The starting design is a 64-residue minibinder with three helices, set against a YdhG-like domain-containing protein from Lactococcus.

Target sequence: MKEKRGAGMYISAEEIEDYIAQSPDPQLLRQVTQLVGTVFPEEDLRYFDNGRTFSALAVGSNPHPSPGYEEAGMLNISAQKNYVALYFYGSNVALQERFPKLAIGRGCLRIKNQKFFVKYAEDIRESLKMLSDDKPHDMRD

Starting binder sequence: MEEEEGESEEERFERVKREIKEFVYEVAGEELSEEELEETADALYMLWAMYGFTLSEVKRLFLQ

The predicted pose of the binder on its target:
Amino acid sequence: MKEKRGAGMYISAEEIEDYIAQSPDPQLLRQVTQLVGTVFPEEDLRYFDNGRTFSALAVGSNPHPSPGYEEAGMLNISAQKNYVALYFYGSNVALQERFPKLAIGRGCLRIKNQKFFVKYAEDIRESLKMLSDDKPHDMRD
Amino acid sequence: MEEEEGESEEERFERVKREIKEFVYEVAGEELSEEELEETADALYMLWAMYGFTLSEVKRLFLQ
């Protein structure tokens, strides 16, 4: 069973810095987290852990929570084995236009490495600003 | 969300994760690399798991 590459990764951490330190690419995760911090209030950033299968650095309120995810954010920065994932509630047209292949799911952006991050950092920041300034469109219409 | 009789929550979550992966491969398997397919399936699964989307809603969103 070696076909779990790219599958979800669960990190059990005590808080934000411990989560970053345990991640596969702490430098990338820290940079992405810092970028998010230029858009969202830093005091809103928190460590979220569902206790079993998922953890992330969460920002904002979960507008339509599933059981066990009430404390996840409108935006979640999740360390995965091969990338940093941004999971978010809402449809973001600018993000979809910029990353059509990678954002097919309408609620996720995958930041695979430092090269990708540097190339698209400003586009990512602008997309996050649109998400934070506007109420996310309900993708369930 | 569909439930099967006698299925634990953990078993349901793994079944839904598998169903979403199969759906993504069926729809986009000729367009995306295996890595892209796995990443897409993970993203859609998290919409179901985290934000209360039904399986039908997740599939509809992907097909848009």
């Amino acid at each position: 069973m070696k076909e779990k590459r790219g599958a979800g990764m669960y990190i059990s951490a005590e808080e934000i810095e411990d989560y970053i330190a345990q991640s596969p690419d702490p430098q990338l995760l820290r940079q992405v987290t810092q970028l998010v911090g230029t858009v969202f209030p830093e005091e809103d950033l928190r460590y979220f852990d569902n206790g079993r299968t998922f953890s992330a650095l969460a920002v904002g309120s979960n507008p339509h929570p599933s059981p066990g995810y009430e404390e996840a954010g409108m935006l979640n920065i999740s360390a995965q084995k091969n990338y940093v994932a941004l999971y978010f509630y809402g449809s973001n047209v600018a993000l979809q236009e910029r990353f059509p292949k990678l954002a097919i799911g309408r609620g996720c952006l995958r930041i695979k490495n430092q090269k990708f991050f540097v190339k698209y950092a400003e586009d990512i920041r602008e997309s996050l600003k649109m998400l934070s300034d506007d109420k996310p469109h309900d993708m369930r219409d | 969300m569909e439930e099967e009789e006698g299925e634990s929550e953990e078993e349901r979550f793994e079944r839904v994760k598998r169903e979403i992966k199969e759906f993504v491969y069926e729809v986009a398997g000729e367009e995306l690399s295996e890595e892209e397919l796995e990443e897409t399936a993970d993203a859609l699964y998290m919409l179901w798991a985290m934000y209360g989307f039904t399986l039908s809603e997740v599939k509809r969103l992907f097909l848009q």

The binder's second helix lies across the target's strands, with A43 against target C108, and M46 and M50 against target F54 and Y69. The following loop brings binder Y51 and F53 to target Y89, while the third helix reaches target R106, M139 and R140. All structures and changes in binding described here come from computation, and none has been checked by experiment. Each candidate is made from, and compared with, the best design so far, called the parent.

## Candidate 1: Y51F

Binder Y51 rests against target N62, F88 and Y89 and hydrogen-bonds to N76 and the backbone of G73 and M74. Removing its hydroxyl with Y51F is predicted to be harmless but no improvement, so the parent stays. The side-chain hydrogen bonds vanish while the packing remains, suggesting that the ring matters more.

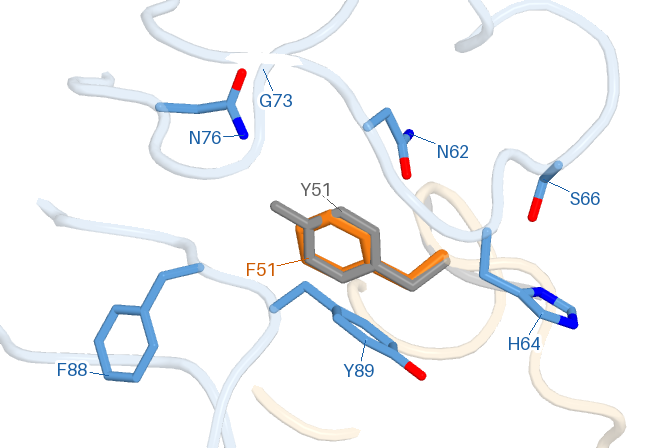
Y51F near target N62, F88 and Y89, with the old side chain gray, the new one orange and target residues blue. The close-ups each come from a single predicted structure, whose polar contacts are dashed; some don't hold up in repeat predictions, and the text doesn't count them.

## Candidate 2: F53Q

F53Q replaces a loop ring that touches target Y89, M139 and R140. The mutation is expected to reduce affinity and is dropped. Glutamine finds no lasting partner and the binder shifts, so the ring probably helps seat the loop.

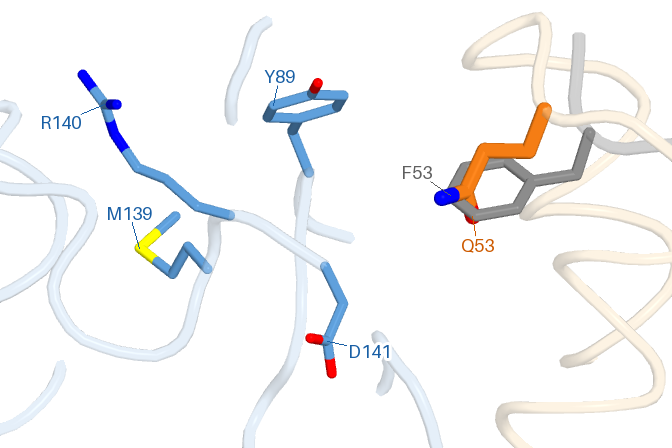
F53Q beside target Y89, M139 and R140.

## Candidate 3: D42T+A43D+Y51F

Y51F returns with mutations at binder D42, which only grazes target G6, A7, G8 and Y83, and binder A43, which meets target C108. The combination is predicted to be helpful and becomes the parent.

T42 hydrogen-bonds to the backbone of target G6, and F51 adds contact with target Y87. D43 hydrogen-bonds to target Y83 and Y87 and forms a salt bridge with R110. A carboxylate plausibly suits these hydroxyls and this positive charge, although this candidate alone cannot apportion the credit.

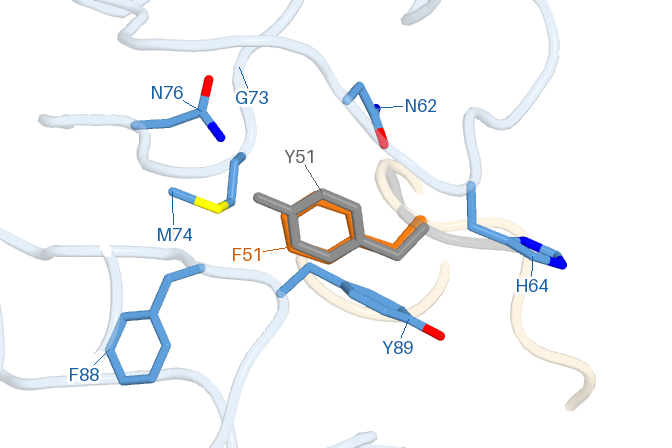
Y51F among target N62, N76, F88 and Y89.

## Candidate 4: F13L+K17R+L61R

In the parent, F13 brushes target R52, K17 touches target A7, and L61 lies against target R106 and M139. Changing all three is expected to reduce affinity sharply, and the parent is kept. L13 has no stable contact, and R17 stays on target A7. R61 hydrogen-bonds to the backbone of target G90 but leaves M139, while binder Q64 loses target R106. Disturbed packing near the third helix may contribute, though no mutation is isolated.

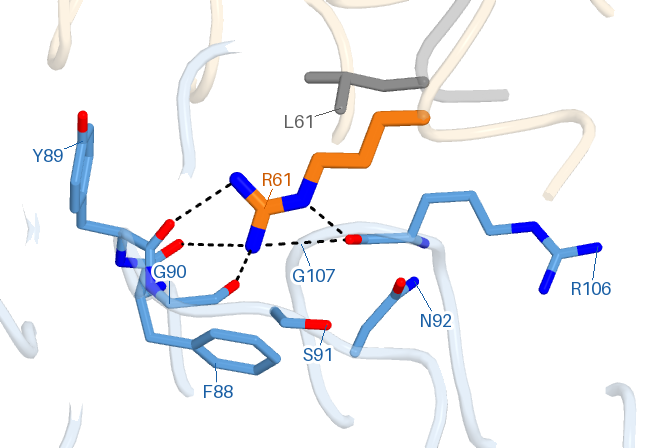
L61R near target Y89, G90 and R106.

## Candidate 5: F13Y

F13Y adds a hydroxyl to the first-helix ring that skims target R52. It is predicted to be harmful and is not retained. The tyrosine makes only glancing contact with target G6, and the contacts do not explain the loss.

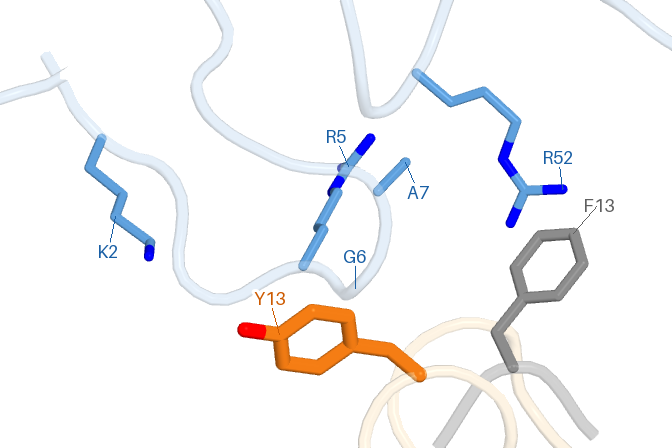
F13Y with target G6, A7 and R52.

## Candidate 6: F51V

Binder F51 sits among target N62, Y87, F88 and Y89. Shrinking it with F51V is expected to reduce affinity, so phenylalanine stays. Valine still reaches target Y87 and Y89 but no longer packs against N62 or F88, and the binder moves. The site appears to need a ring's bulk.

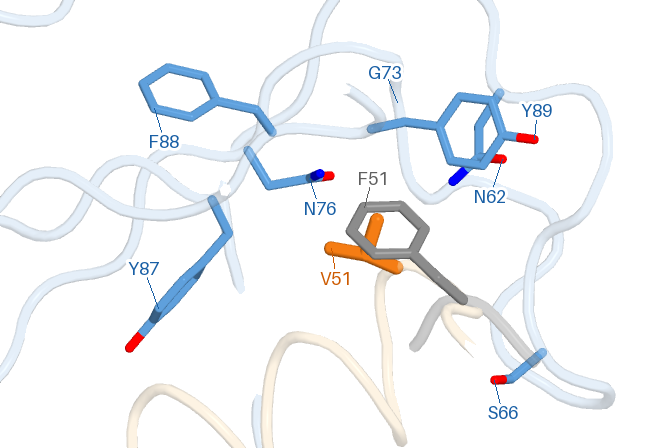
F51V among target N62, Y87, F88 and Y89.

## Candidate 7: D43I+Y45L+M50L

These mutations alter binder D43, bonded to target Y83, Y87 and R110; binder Y45, on target A7; and binder M50, against target F54, Y69, A72, N76 and Y87. The set is predicted to be very harmful and is discarded. L45 keeps target A7, L50 loses target A72 and N76, and I43 touches target C108 and R110 without polar bonds. Losing the aspartate's bonds is a plausible cause, though the effects are mixed here.

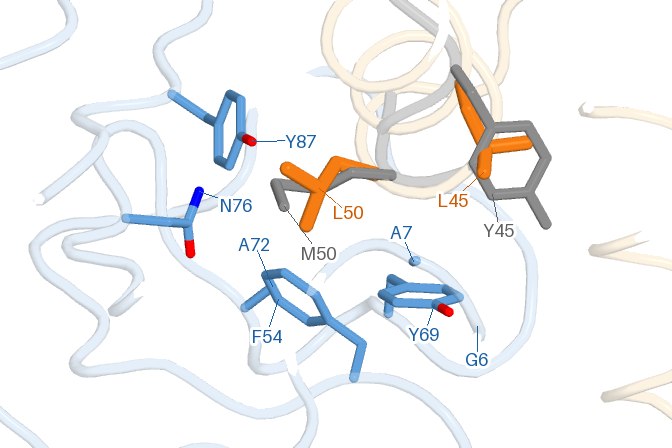
M50L and Y45L with target A7, F54, Y69 and Y87.

## Candidate 8: A49V+M50L

M50L is now paired with a mutation at binder A49. Both original residues touch target Y69 and bond through their backbones to target S66. The pair is expected to enhance affinity and is carried forward.

Those contacts persist, and L50 also keeps target F54, N76 and Y87. Elsewhere, binder E39 regains a salt bridge with target R110, and the backbone of binder F51 bonds to target S66. Branched hydrophobic side chains may settle the helix end more snugly, but neither mutation is tested alone.

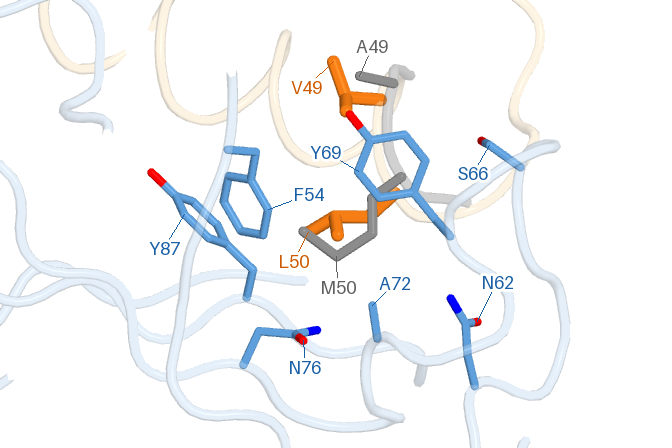
A49V and M50L near target F54, S66 and Y69.

## Candidate 9: F13E

Binder F13 has no persistent target contact in this parent. Making it acidic with F13E is predicted to be helpful, giving a new parent. E13 forms a salt bridge with target R52, against which binder E9 now also packs. Charge pairing likely accounts for the gain, even though binder E39 loses target R110.

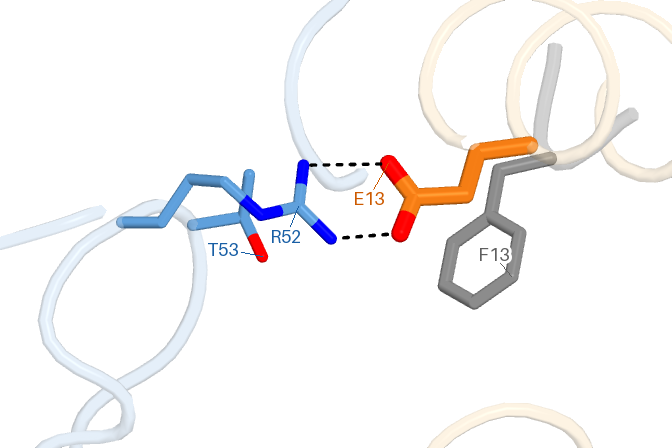
F13E beside target R52 and T53.

## Candidate 10: F62Y

F62Y alters a third-helix residue with no regular partner on the target. Affinity is expected to stay about the same, and the parent stands. Tyrosine finds no partner either, which probably explains the indifference.

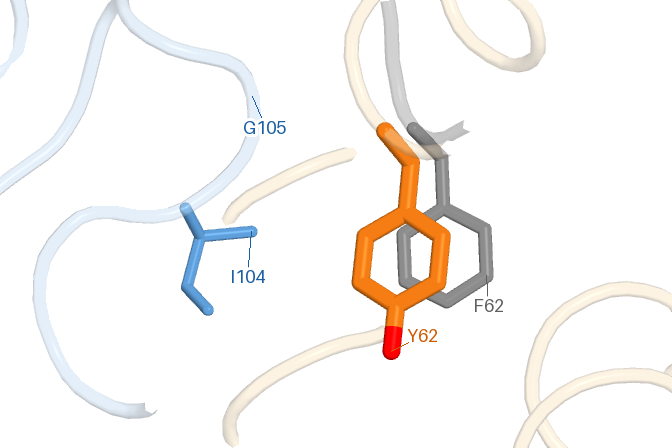
F62Y with target I104 and G105.

## Candidate 11: F53Y

F53Y adds a hydroxyl to the ring lying against target Y89, M139 and R140. The mutation is predicted to be harmless, with no gain, and is not adopted. Y53 keeps target Y89 and exchanges the other contacts for a hydrogen bond to the backbone of target G90, apparently an even trade.

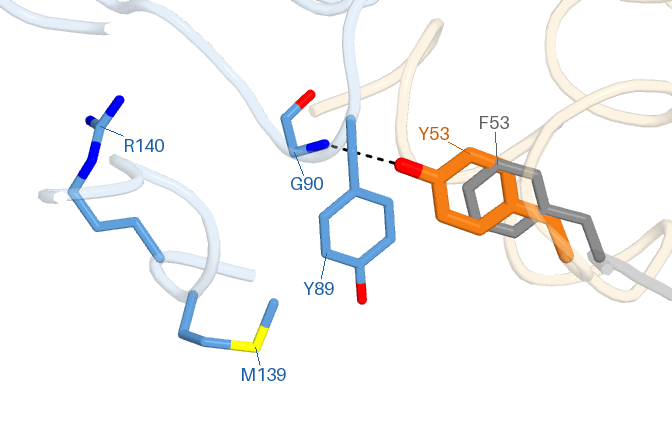
F53Y near target Y89, G90, M139 and R140.

## Candidate 12: E9Q+K17F+M46H

Binder E9 pairs with target R52, binder K17 touches target A7, and binder M46 contacts target A7, F54 and Y87. Replacing them together is expected to leave affinity essentially unchanged, so the parent remains. Q9 gives up the salt bridge, F17 covers target G6 and A7, and H46 hydrogen-bonds to target Y87 and the A7 backbone. Gains and losses may cancel.

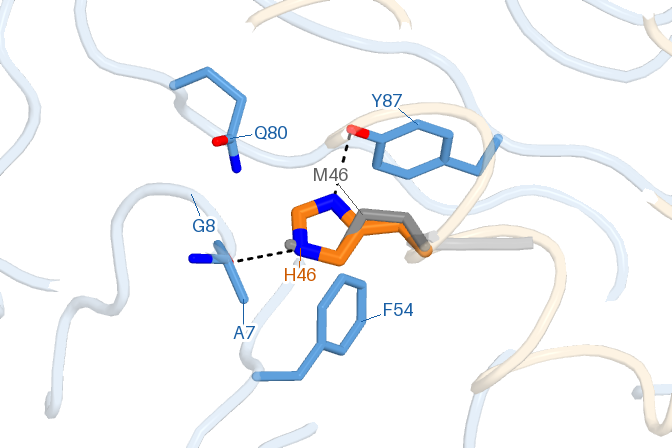
M46H among target A7, F54 and Y87.

## Candidate 13: D43I

D43I alone removes the carboxylate that links target Y83, Y87 and R110. This is expected to reduce affinity greatly, and aspartate is retained. Isoleucine still contacts target C108 and R110 but cannot form the hydrogen bonds or salt bridge. Binder E39 picks up target R110 without making good the loss, which suggests that the placement of the acid matters.

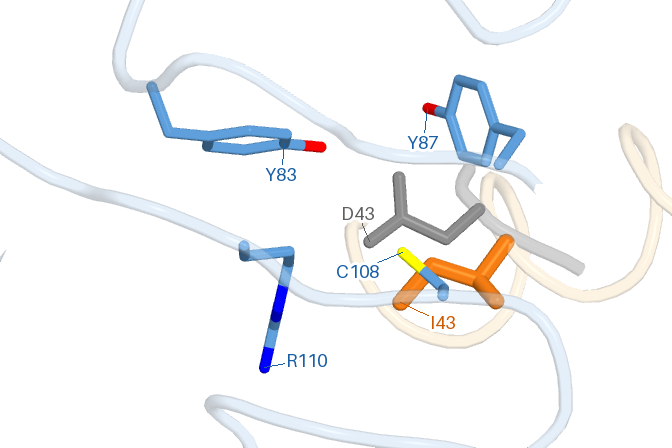
D43I with target Y83, Y87, C108 and R110.

## Candidate 14: F53E

F53E puts an acid where the binder's ring meets target Y89, M139 and R140. Predicted to be strongly harmful, it is set aside. Glutamate keeps only target M139 and forms no salt bridge with R140. As with glutamine, a flexible polar chain seems a poor substitute for an aromatic surface.

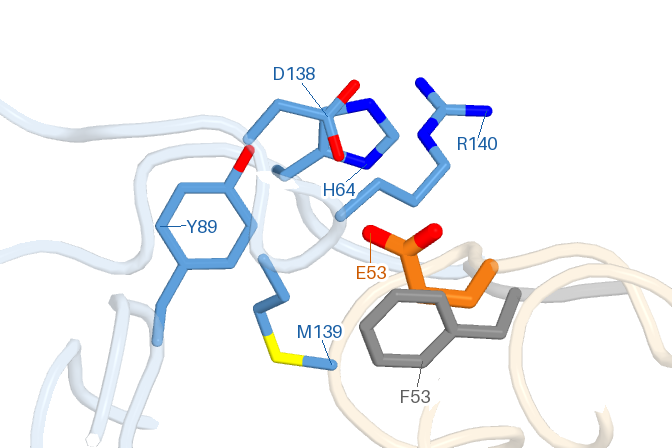
F53E beside target Y89, M139 and R140.

## Candidate 15: V49Y

V49Y enlarges a side chain that leans on target Y69. The change is predicted to be very harmful, so valine stays. Y49 reaches target F54 and hydrogen-bonds to N50, T53 and Y69, yet binder L47, L50 and G52 lose contacts with target Y87, N76 and H64, respectively. The large ring probably pries its neighbours away.

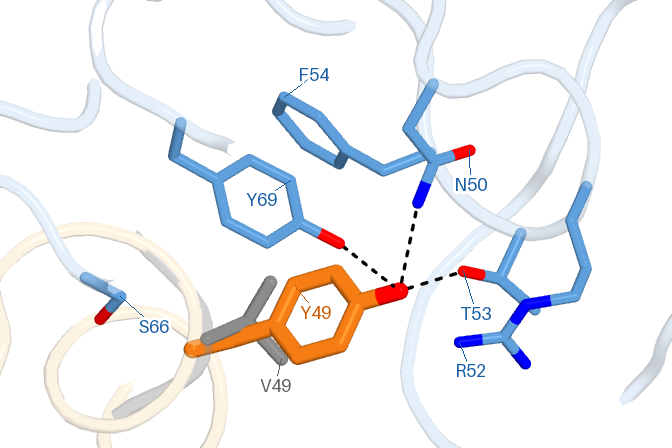
V49Y near target N50, T53, F54 and Y69.

## Candidate 16: K17R+D43E+L50P

This candidate changes binder K17, on target A7; binder D43, bonded to target Y83, Y87 and R110; and binder L50, against target F54, Y69, N76 and Y87. It is expected to reduce affinity substantially and is not kept.

R17 still touches target A7. E43 keeps the salt bridge but bonds to the backbone of target R106 and G107 instead of the tyrosines, and P50 loses target N76 and Y87. The longer acid and proline's tendency to distort helices could both contribute.

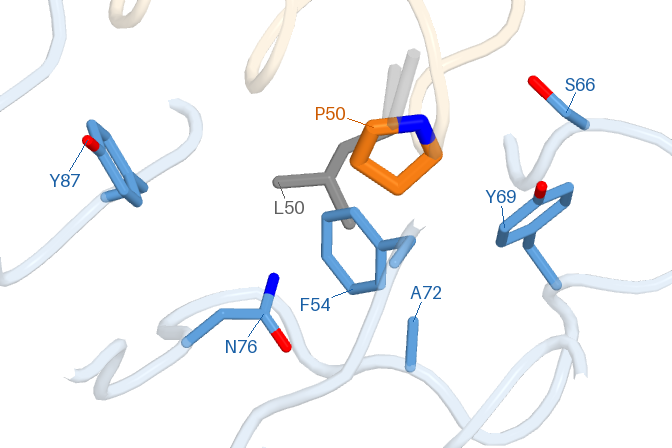
L50P among target F54, Y69, N76 and Y87.

## The final design and the target's preferences

The best design is candidate 9, which carries F13E+D42T+A43D+A49V+M50L+Y51F. Together these mutations are expected to enhance affinity greatly over the start.

Final binder sequence: MEEEEGESEEEREERVKREIKEFVYEVAGEELSEEELEETATDLYMLWVLFGFTLSEVKRLFLQ

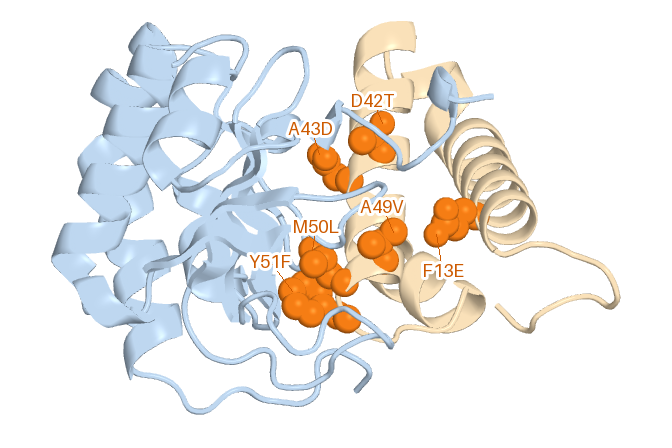
The final complex, with the target pale blue, the binder pale orange and side chains that differ from the start as orange spheres.

The predictions favor a hydrophobic patch at the end of the binder's second helix and in the following loop, supported by well-placed acids. Binder positions 51 and 53 call for aromatic rings around target Y89, with phenylalanine and tyrosine about equal. Valine at 49 and leucine at 50 are favored as a pair beside target Y69. Aspartate at binder position 43 matches target Y83, Y87 and R110, and glutamate at position 13 complements target R52.

The predictions argue against isoleucine at 43, valine at 51, glutamine or glutamate at 53, and tyrosine at 13 or 49. Glutamate at 43, proline at 50 and arginine at 61 are also suspect, though each appears only in combination. Extra hydrogen bonds seem to offer little when they come at the expense of the surrounding packing.